# Swapping residues in a nanobody against a Bacillota protein

The starting design is a nanobody set against a largely helical face of its target, a putative Se/S carrier protein-like domain-containing protein from Bacillota.

Target sequence: MKEYYIAVFKSKNYAMQIFYTLENHGYYFFNLISTPAQISGGCGYSIKFNRLSDIEYFRIVAGDLNSILQGVYSVERINGKRYYENITI

Starting nanobody: QVQLQESGGGLVQAGGSLRLSCAASGRTDSIFIVGWFRKAPGKEREFVAAIFSKSGTLYYADSVKGRFAFSRDNAKNTVYLQMNSLKPEDTAVYYCVAFVVTNPGTRNSEGYDYWGQGTQVTVSS

This is the structural model for those sequences.
Amino acid sequence: MKEYYIAVFKSKNYAMQIFYTLENHGYYFFNLISTPAQISGGCGYSIKFNRLSDIEYFRIVAGDLNSILQGVYSVERINGKRYYENITI
Amino acid sequence: QVQLQESGGGLVQAGGSLRLSCAASGRTDSIFIVGWFRKAPGKEREFVAAIFSKSGTLYYADSVKGRFAFSRDNAKNTVYLQMNSLKPEDTAVYYCVAFVVTNPGTRNSEGYDYWGQGTQVTVSS
């Protein structure tokens, strides 16, 4: 069963700008996290979120999400180990 | 909990104008964002315009800025999209969407989205 999702951006500044914009509008169900090392190019910050459909909030505030997004990953824990799968949005 | 009824789509020549309407009913007091997305054949769904209900802050996709204008009539629970200077690439099904948040301001808050059925906009050259 999927545990959560991670949006990985082309730079940490994009992740931070989106995260704080949404918090300023009163959306507190996103988390700014360090990008997991298991994800290629994993330095910097990413946004953790619980429902895939919540990606639409990023589209609203980003102007052109496709130009700044590196990838979206689903995260699943199996036998105590986390697995990261790049998904198409 | 939230129902959306779109209207105003149709066929128009390039350079023309249309106004889309979206009437919301049900638990409209829980809507945090209301807006418009569009889907053209062979393309991914695209954000068009939205308003944050509390602040009144408007966001537009770069592709429509200066041509499209979002407005709302709170008395009618209705939002509008005035589309001017239409181009063939604006051809799409336009969807009204409402984003609802439960338990706002808490760690248990959750987001839900409600979509209308869509209205076809076709721009001919």

All structures and binding outcomes here are computed, not measured. Numbering runs sequentially along each chain and follows no antibody scheme.

The binder's I33 (CDR1), F52 and Y59 (CDR2) and F99 (CDR3) cover a mostly hydrophobic patch formed by target H25, Y27, Y57, I60 and V61. Framework residues F37 and F47 extend the contact, and binder D113 pairs with target R51. Every swap is made in the binder, and each mutant is compared with the parent sequence, the best design so far.

## F99D and S109Y

F99 rests on target E56, Y57 and I60, while S109 grazes target F29. What is the expected effect of these swaps?

Result: They are expected to diminish binding. No reliable pose emerges. A negative charge between hydrophobic I60 and acidic E56 is a plausible cause, though S109Y may contribute.

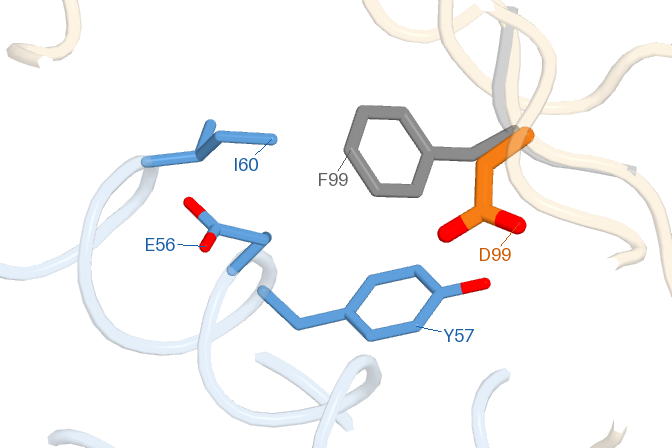
F99D laid onto the parent's pose near target E56, Y57 and I60, with the old side chain gray, the new one orange and target residues blue. Throughout, dashed lines are the polar contacts of just the one model drawn; only those that persist from model to model count as bonds in the text.

## S55D and Y112F

S55 just reaches target H25, and Y112 brushes target R51. Would these swaps hurt binding?

Result: No, they are predicted to have no real effect, and the parent sequence stays. Both contacts remain marginal, which probably explains why.

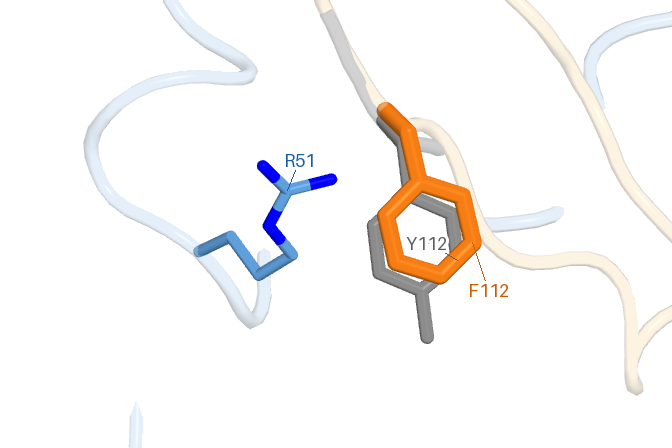
Y112F beside target R51.

## I33M and F99I

Both residues lie against target Y57 and I60, with I33 also meeting Y27 and F99 meeting E56. Would dropping this mutant mean missing a better binder?

Result: No, predicted binding declines. The mutant cannot be placed with confidence. Both replacements are hydrophobic, so shape may matter here too.

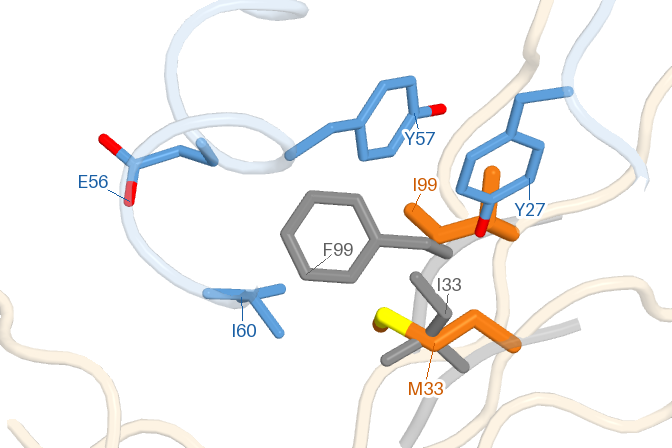
I33M and F99I with target Y27, E56, Y57 and I60.

## F52H and T57H

F52 contacts target H25, Y27, I60 and V61, and T57 leans on H25. How should these swaps affect binding?

Result: They are expected to weaken it. The pose is uncertain, but two polar histidines may be a poor match for this largely nonpolar surface.

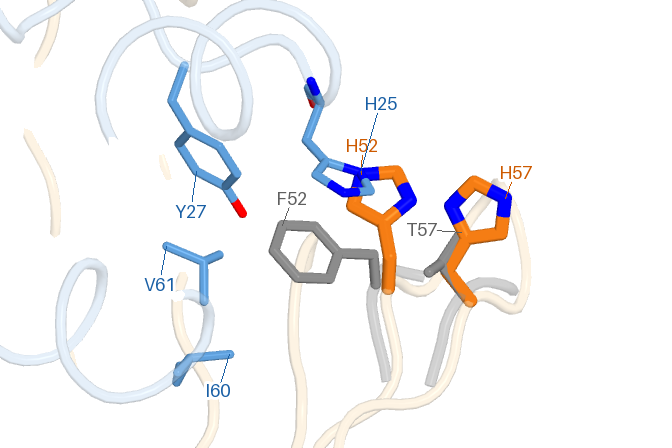
F52H and T57H laid onto the parent's pose near target H25, Y27, I60 and V61.

## F52S

F52 spans target H25, Y27, I60 and V61. Would a serine here hurt binding?

Result: Yes, it is predicted to hurt. No dependable pose is found. Serine is probably too small and polar to stand in for the ring.

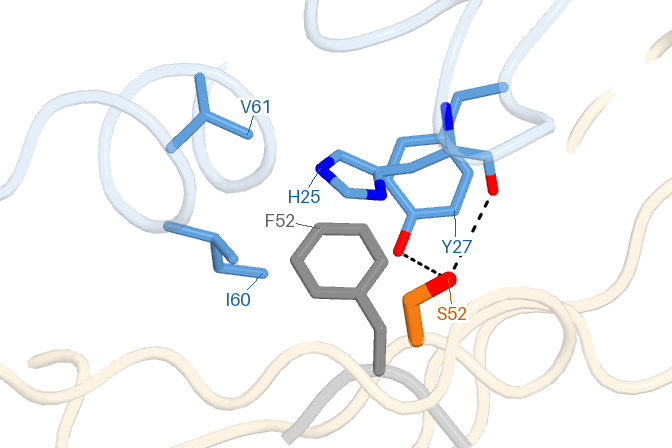
F52S with target H25, Y27, I60 and V61.

## F52L and G105V

F52 covers that same patch, and G105 skims target Y28. Would skipping this mutant mean losing a better binder?

Result: No, modelled binding falls. The pose is unresolved. Leucine might fit poorly, or valine might strain CDR3, and the two cannot be separated.

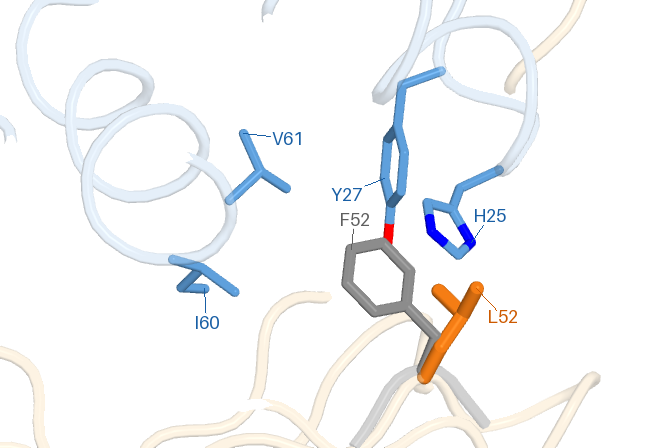
F52L laid onto the parent's pose near target H25, Y27, I60 and V61.

## F32N and D113I

F32 sits against target Y27, and D113 forms a salt bridge with target R51. What should these swaps do?

Result: They are expected to enhance binding, and this mutant becomes the parent sequence. N32 only brushes Y27, while I113 settles against target S53 and E56. Binder E110 takes over the bridge to R51, and binder F37 reaches target R59. Added packing with the charge pairing preserved may explain the gain.

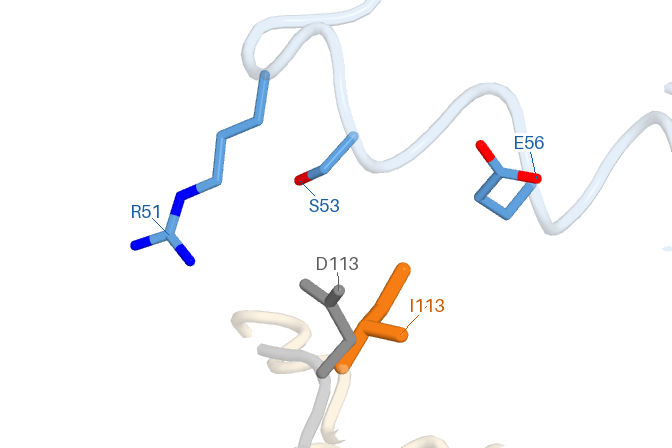
D113I with target R51, S53 and E56.

## Y112D

Y112, in CDR3, makes only glancing contact with target R51. Would aspartate hurt binding?

Result: No, it is predicted to help, and the swap is carried forward. D112 forms a salt bridge with R51. Charge is the likely reason, since the earlier mutant with neutral phenylalanine here changed little.

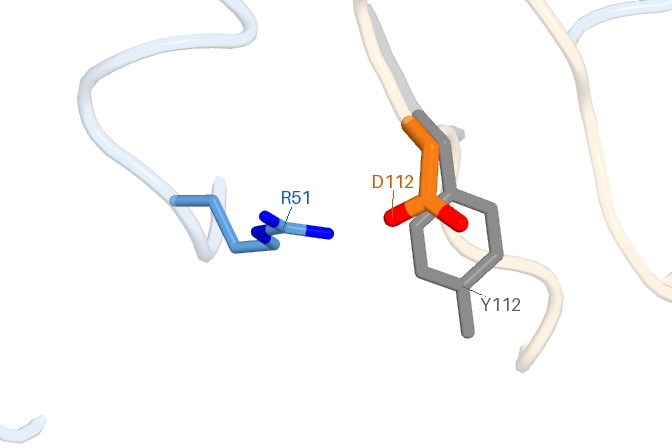
Y112D beside target R51.

## V100T

V100, in CDR3, has no lasting contact with the target. Would leaving out this swap mean missing a better binder?

Result: Yes, it is predicted to bind better and joins the parent sequence. The T100 backbone hydrogen-bonds to target Y27, and binder N32 bonds to Y27 and the target H25 backbone, although CDR2 loses some contacts. Since threonine bonds through its backbone, it may act indirectly by adjusting the loops.

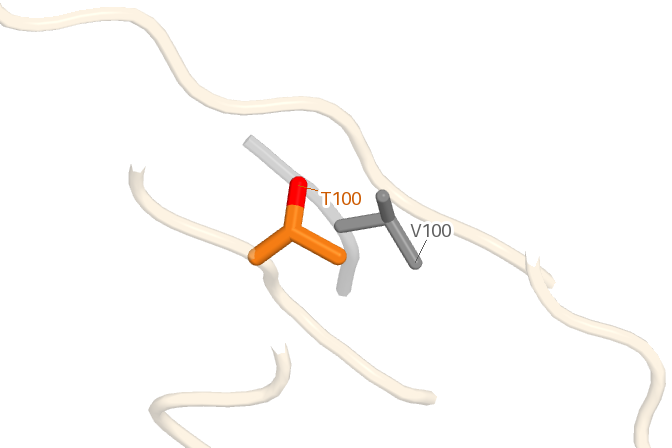
V100T, with no target residue close enough to be drawn.

## T106N

T106, in CDR3, lightly touches target Y28. What effect is expected from asparagine?

Result: It is expected to diminish binding. The light touch persists, but binder P104 and G105 lose their contacts with target G26, including a backbone hydrogen bond. This suggests the loop has shifted.

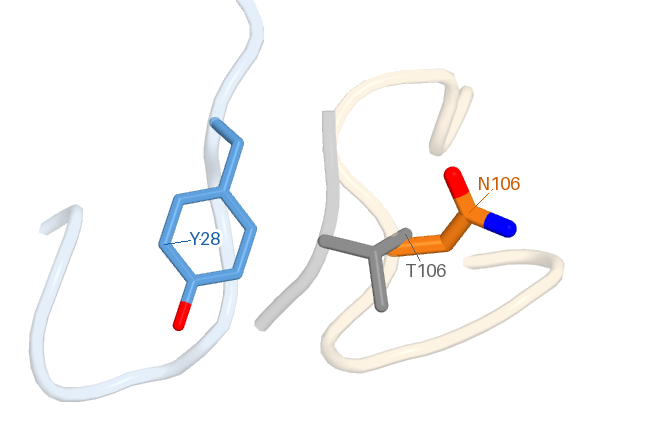
T106N beside target Y28.

## I113M

I113 now lies against target E56 and Y57. Would methionine hurt binding?

Result: No, little change is predicted, and isoleucine stays. M113 keeps both contacts and adds target S53, while binder E44 and W115 lose contacts. Either hydrophobic side chain seems adequate.

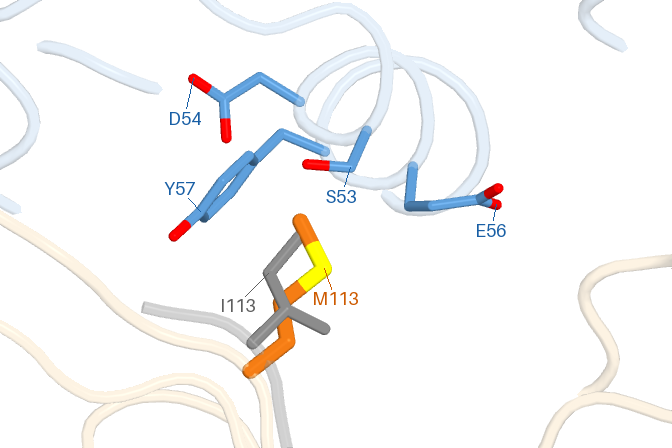
I113M with target S53, D54, E56 and Y57.

## F99S

F99 presses on target E56, Y57 and I60. Would discarding this mutant mean losing a better binder?

Result: No, predicted binding drops sharply. S99 hydrogen-bonds to target Y27 and Y57 but no longer reaches E56 or I60. Binder F52 also loses I60, and T100 loses its bond to Y27. The new polar bonds apparently cannot replace the ring's packing.

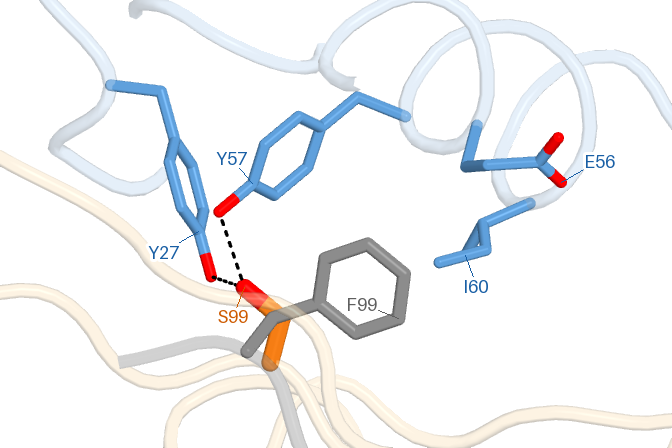
F99S with target Y27, E56, Y57 and I60.

## F52I and V101L

F52 now contacts target H25, I60 and V61, and V101 rests on target Y27. How should this pair affect binding?

Result: It is expected to enhance binding, and both swaps enter the parent sequence. I52 touches only H25, L101 covers target G26 and Y27, and binder Y59 regains a hydrogen bond to H25. The fit around these target residues may be closer, though neither swap can be credited alone.

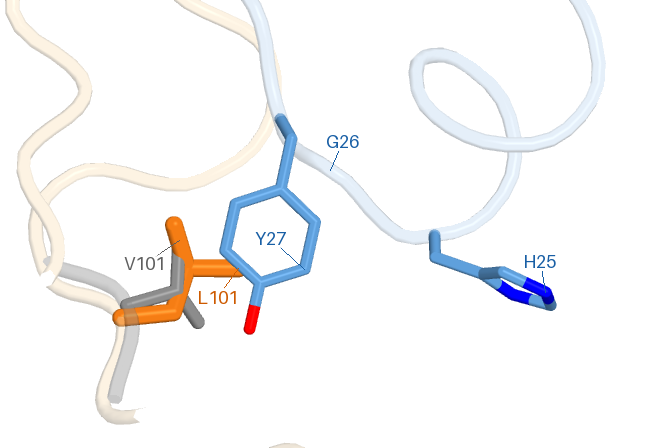
V101L with target H25, G26 and Y27.

## F99Y and L101S

F99 meets target E56, Y57 and I60, and L101 covers target G26 and Y27. Would these swaps hurt binding?

Result: Yes, they are predicted to hurt badly. No trustworthy pose remains. Tyrosine's hydroxyl may be hard to bury, serine may forfeit leucine's packing, or both.

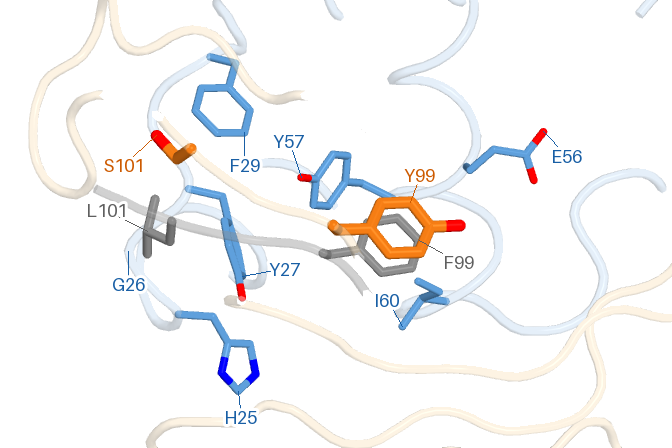
F99Y and L101S with target residues including G26, Y27, E56, Y57 and I60.

## G111V

G111, in CDR3, hydrogen-bonds through its backbone to target R51. Would passing over valine mean missing a better binder?

Result: No, computed binding is far weaker. V111 keeps the bond and touches target F29, but binder N32, F37 and L101 lose contacts. A side chain here may wedge the interface out of alignment.

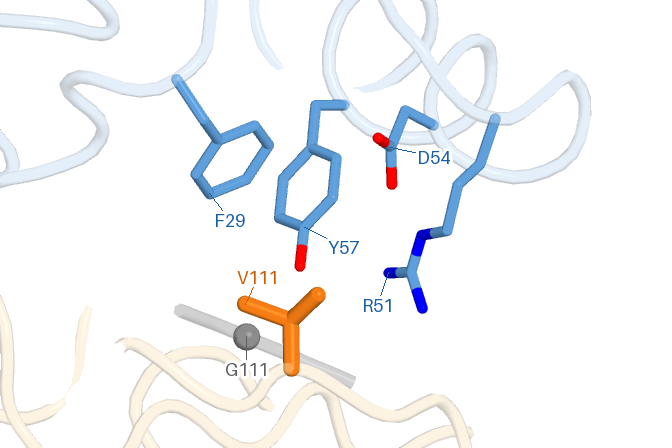
G111V with target F29, R51, D54 and Y57.

## L101R and T106V

L101 lies over target G26 and Y27, and T106 grazes target Y28. What is the expected effect of this pair?

Result: It is expected to reduce binding. Neither new residue holds a steady contact, and binder G105 and S109 lose hydrogen bonds to the target backbone as T102 and E110 meet target F29. CDR3 seems to settle in a less favorable position.

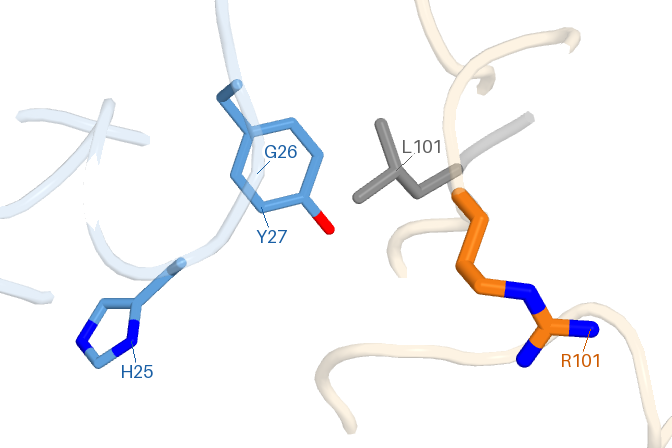
L101R with target H25, G26 and Y27.

## L101N and G111Y

L101 contacts target G26 and Y27, and the G111 backbone bonds to target R51. Would these swaps hurt binding?

Result: Yes, a large loss is predicted. N101 keeps Y27, and Y111 lies against target F29, R51, D54 and Y57, adding a hydrogen bond to D54. Yet binder N32 and S109 lose bonds to the target backbone. As with valine, bulk at 111 may displace more useful contacts, though L101N could share the blame.

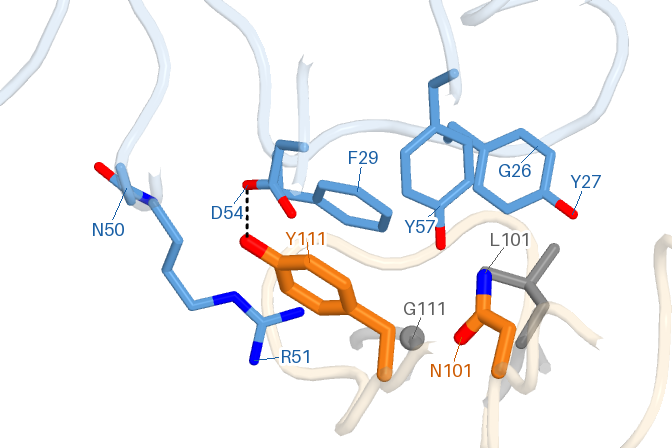
G111Y and L101N with target residues including Y27, F29, R51, D54 and Y57.

## Y59E

Y59 hydrogen-bonds to target H25 and nestles against H25, I60 and V61. Would dropping this mutant mean missing a better binder?

Result: No, predicted binding declines. E59 makes no stable contact, probably because a charged side chain cannot replace a ring on this hydrophobic surface.

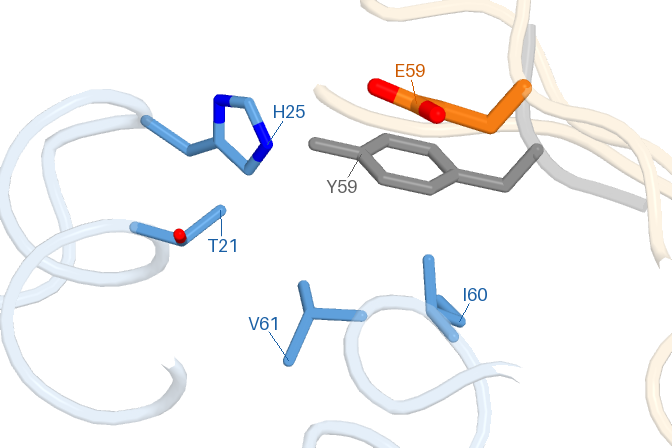
Y59E with target T21, H25, I60 and V61.

## The resulting design

The best design carries F32N, F52I, V100T, V101L, Y112D and D113I. It is predicted to bind far better than the start, with a confidently modelled interface.

Final sequence: QVQLQESGGGLVQAGGSLRLSCAASGRTDSINIVGWFRKAPGKEREFVAAIISKSGTLYYADSVKGRFAFSRDNAKNTVYLQMNSLKPEDTAVYYCVAFTLTNPGTRNSEGDIYWGQGTQVTVSS

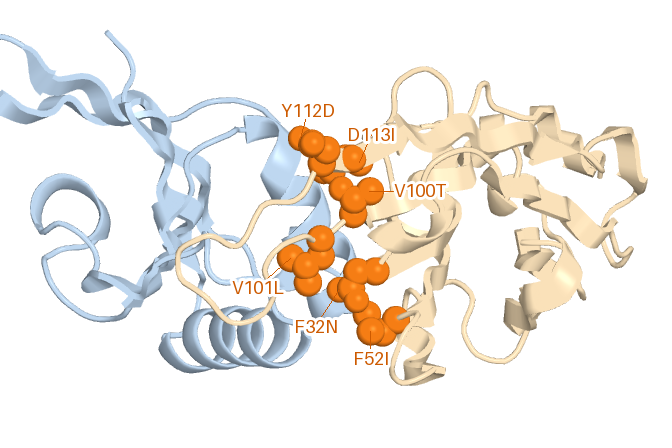
The final complex, with the target pale blue, the binder pale orange and side chains that differ from the start as orange spheres.

## What does this target want from a binder?

The predictions favor hydrophobic cover over target Y57, I60 and V61, supplied by the binder's aromatic F99 and Y59 with support from I33, F37 and F47. Nearby, binder position 113 accepts isoleucine or methionine.

Along target H25 to Y28, they favor aliphatic packing from binder I52 and L101, which arrive as a pair, and hydrogen bonds from N32, T100, G105 and S109, many involving backbone atoms. At target R51, they favor an acidic residue at binder position 112 beside a glycine at 111.

They argue against replacing binder F99, adding bulk at 111, or placing serine at 52, glutamate at 59 or asparagine at 106. Polar residues at 101 also fare poorly, though always alongside another swap. New contacts alone do not ensure better predicted binding, especially when hydrogen bonds to the target's H25 to Y28 stretch are lost.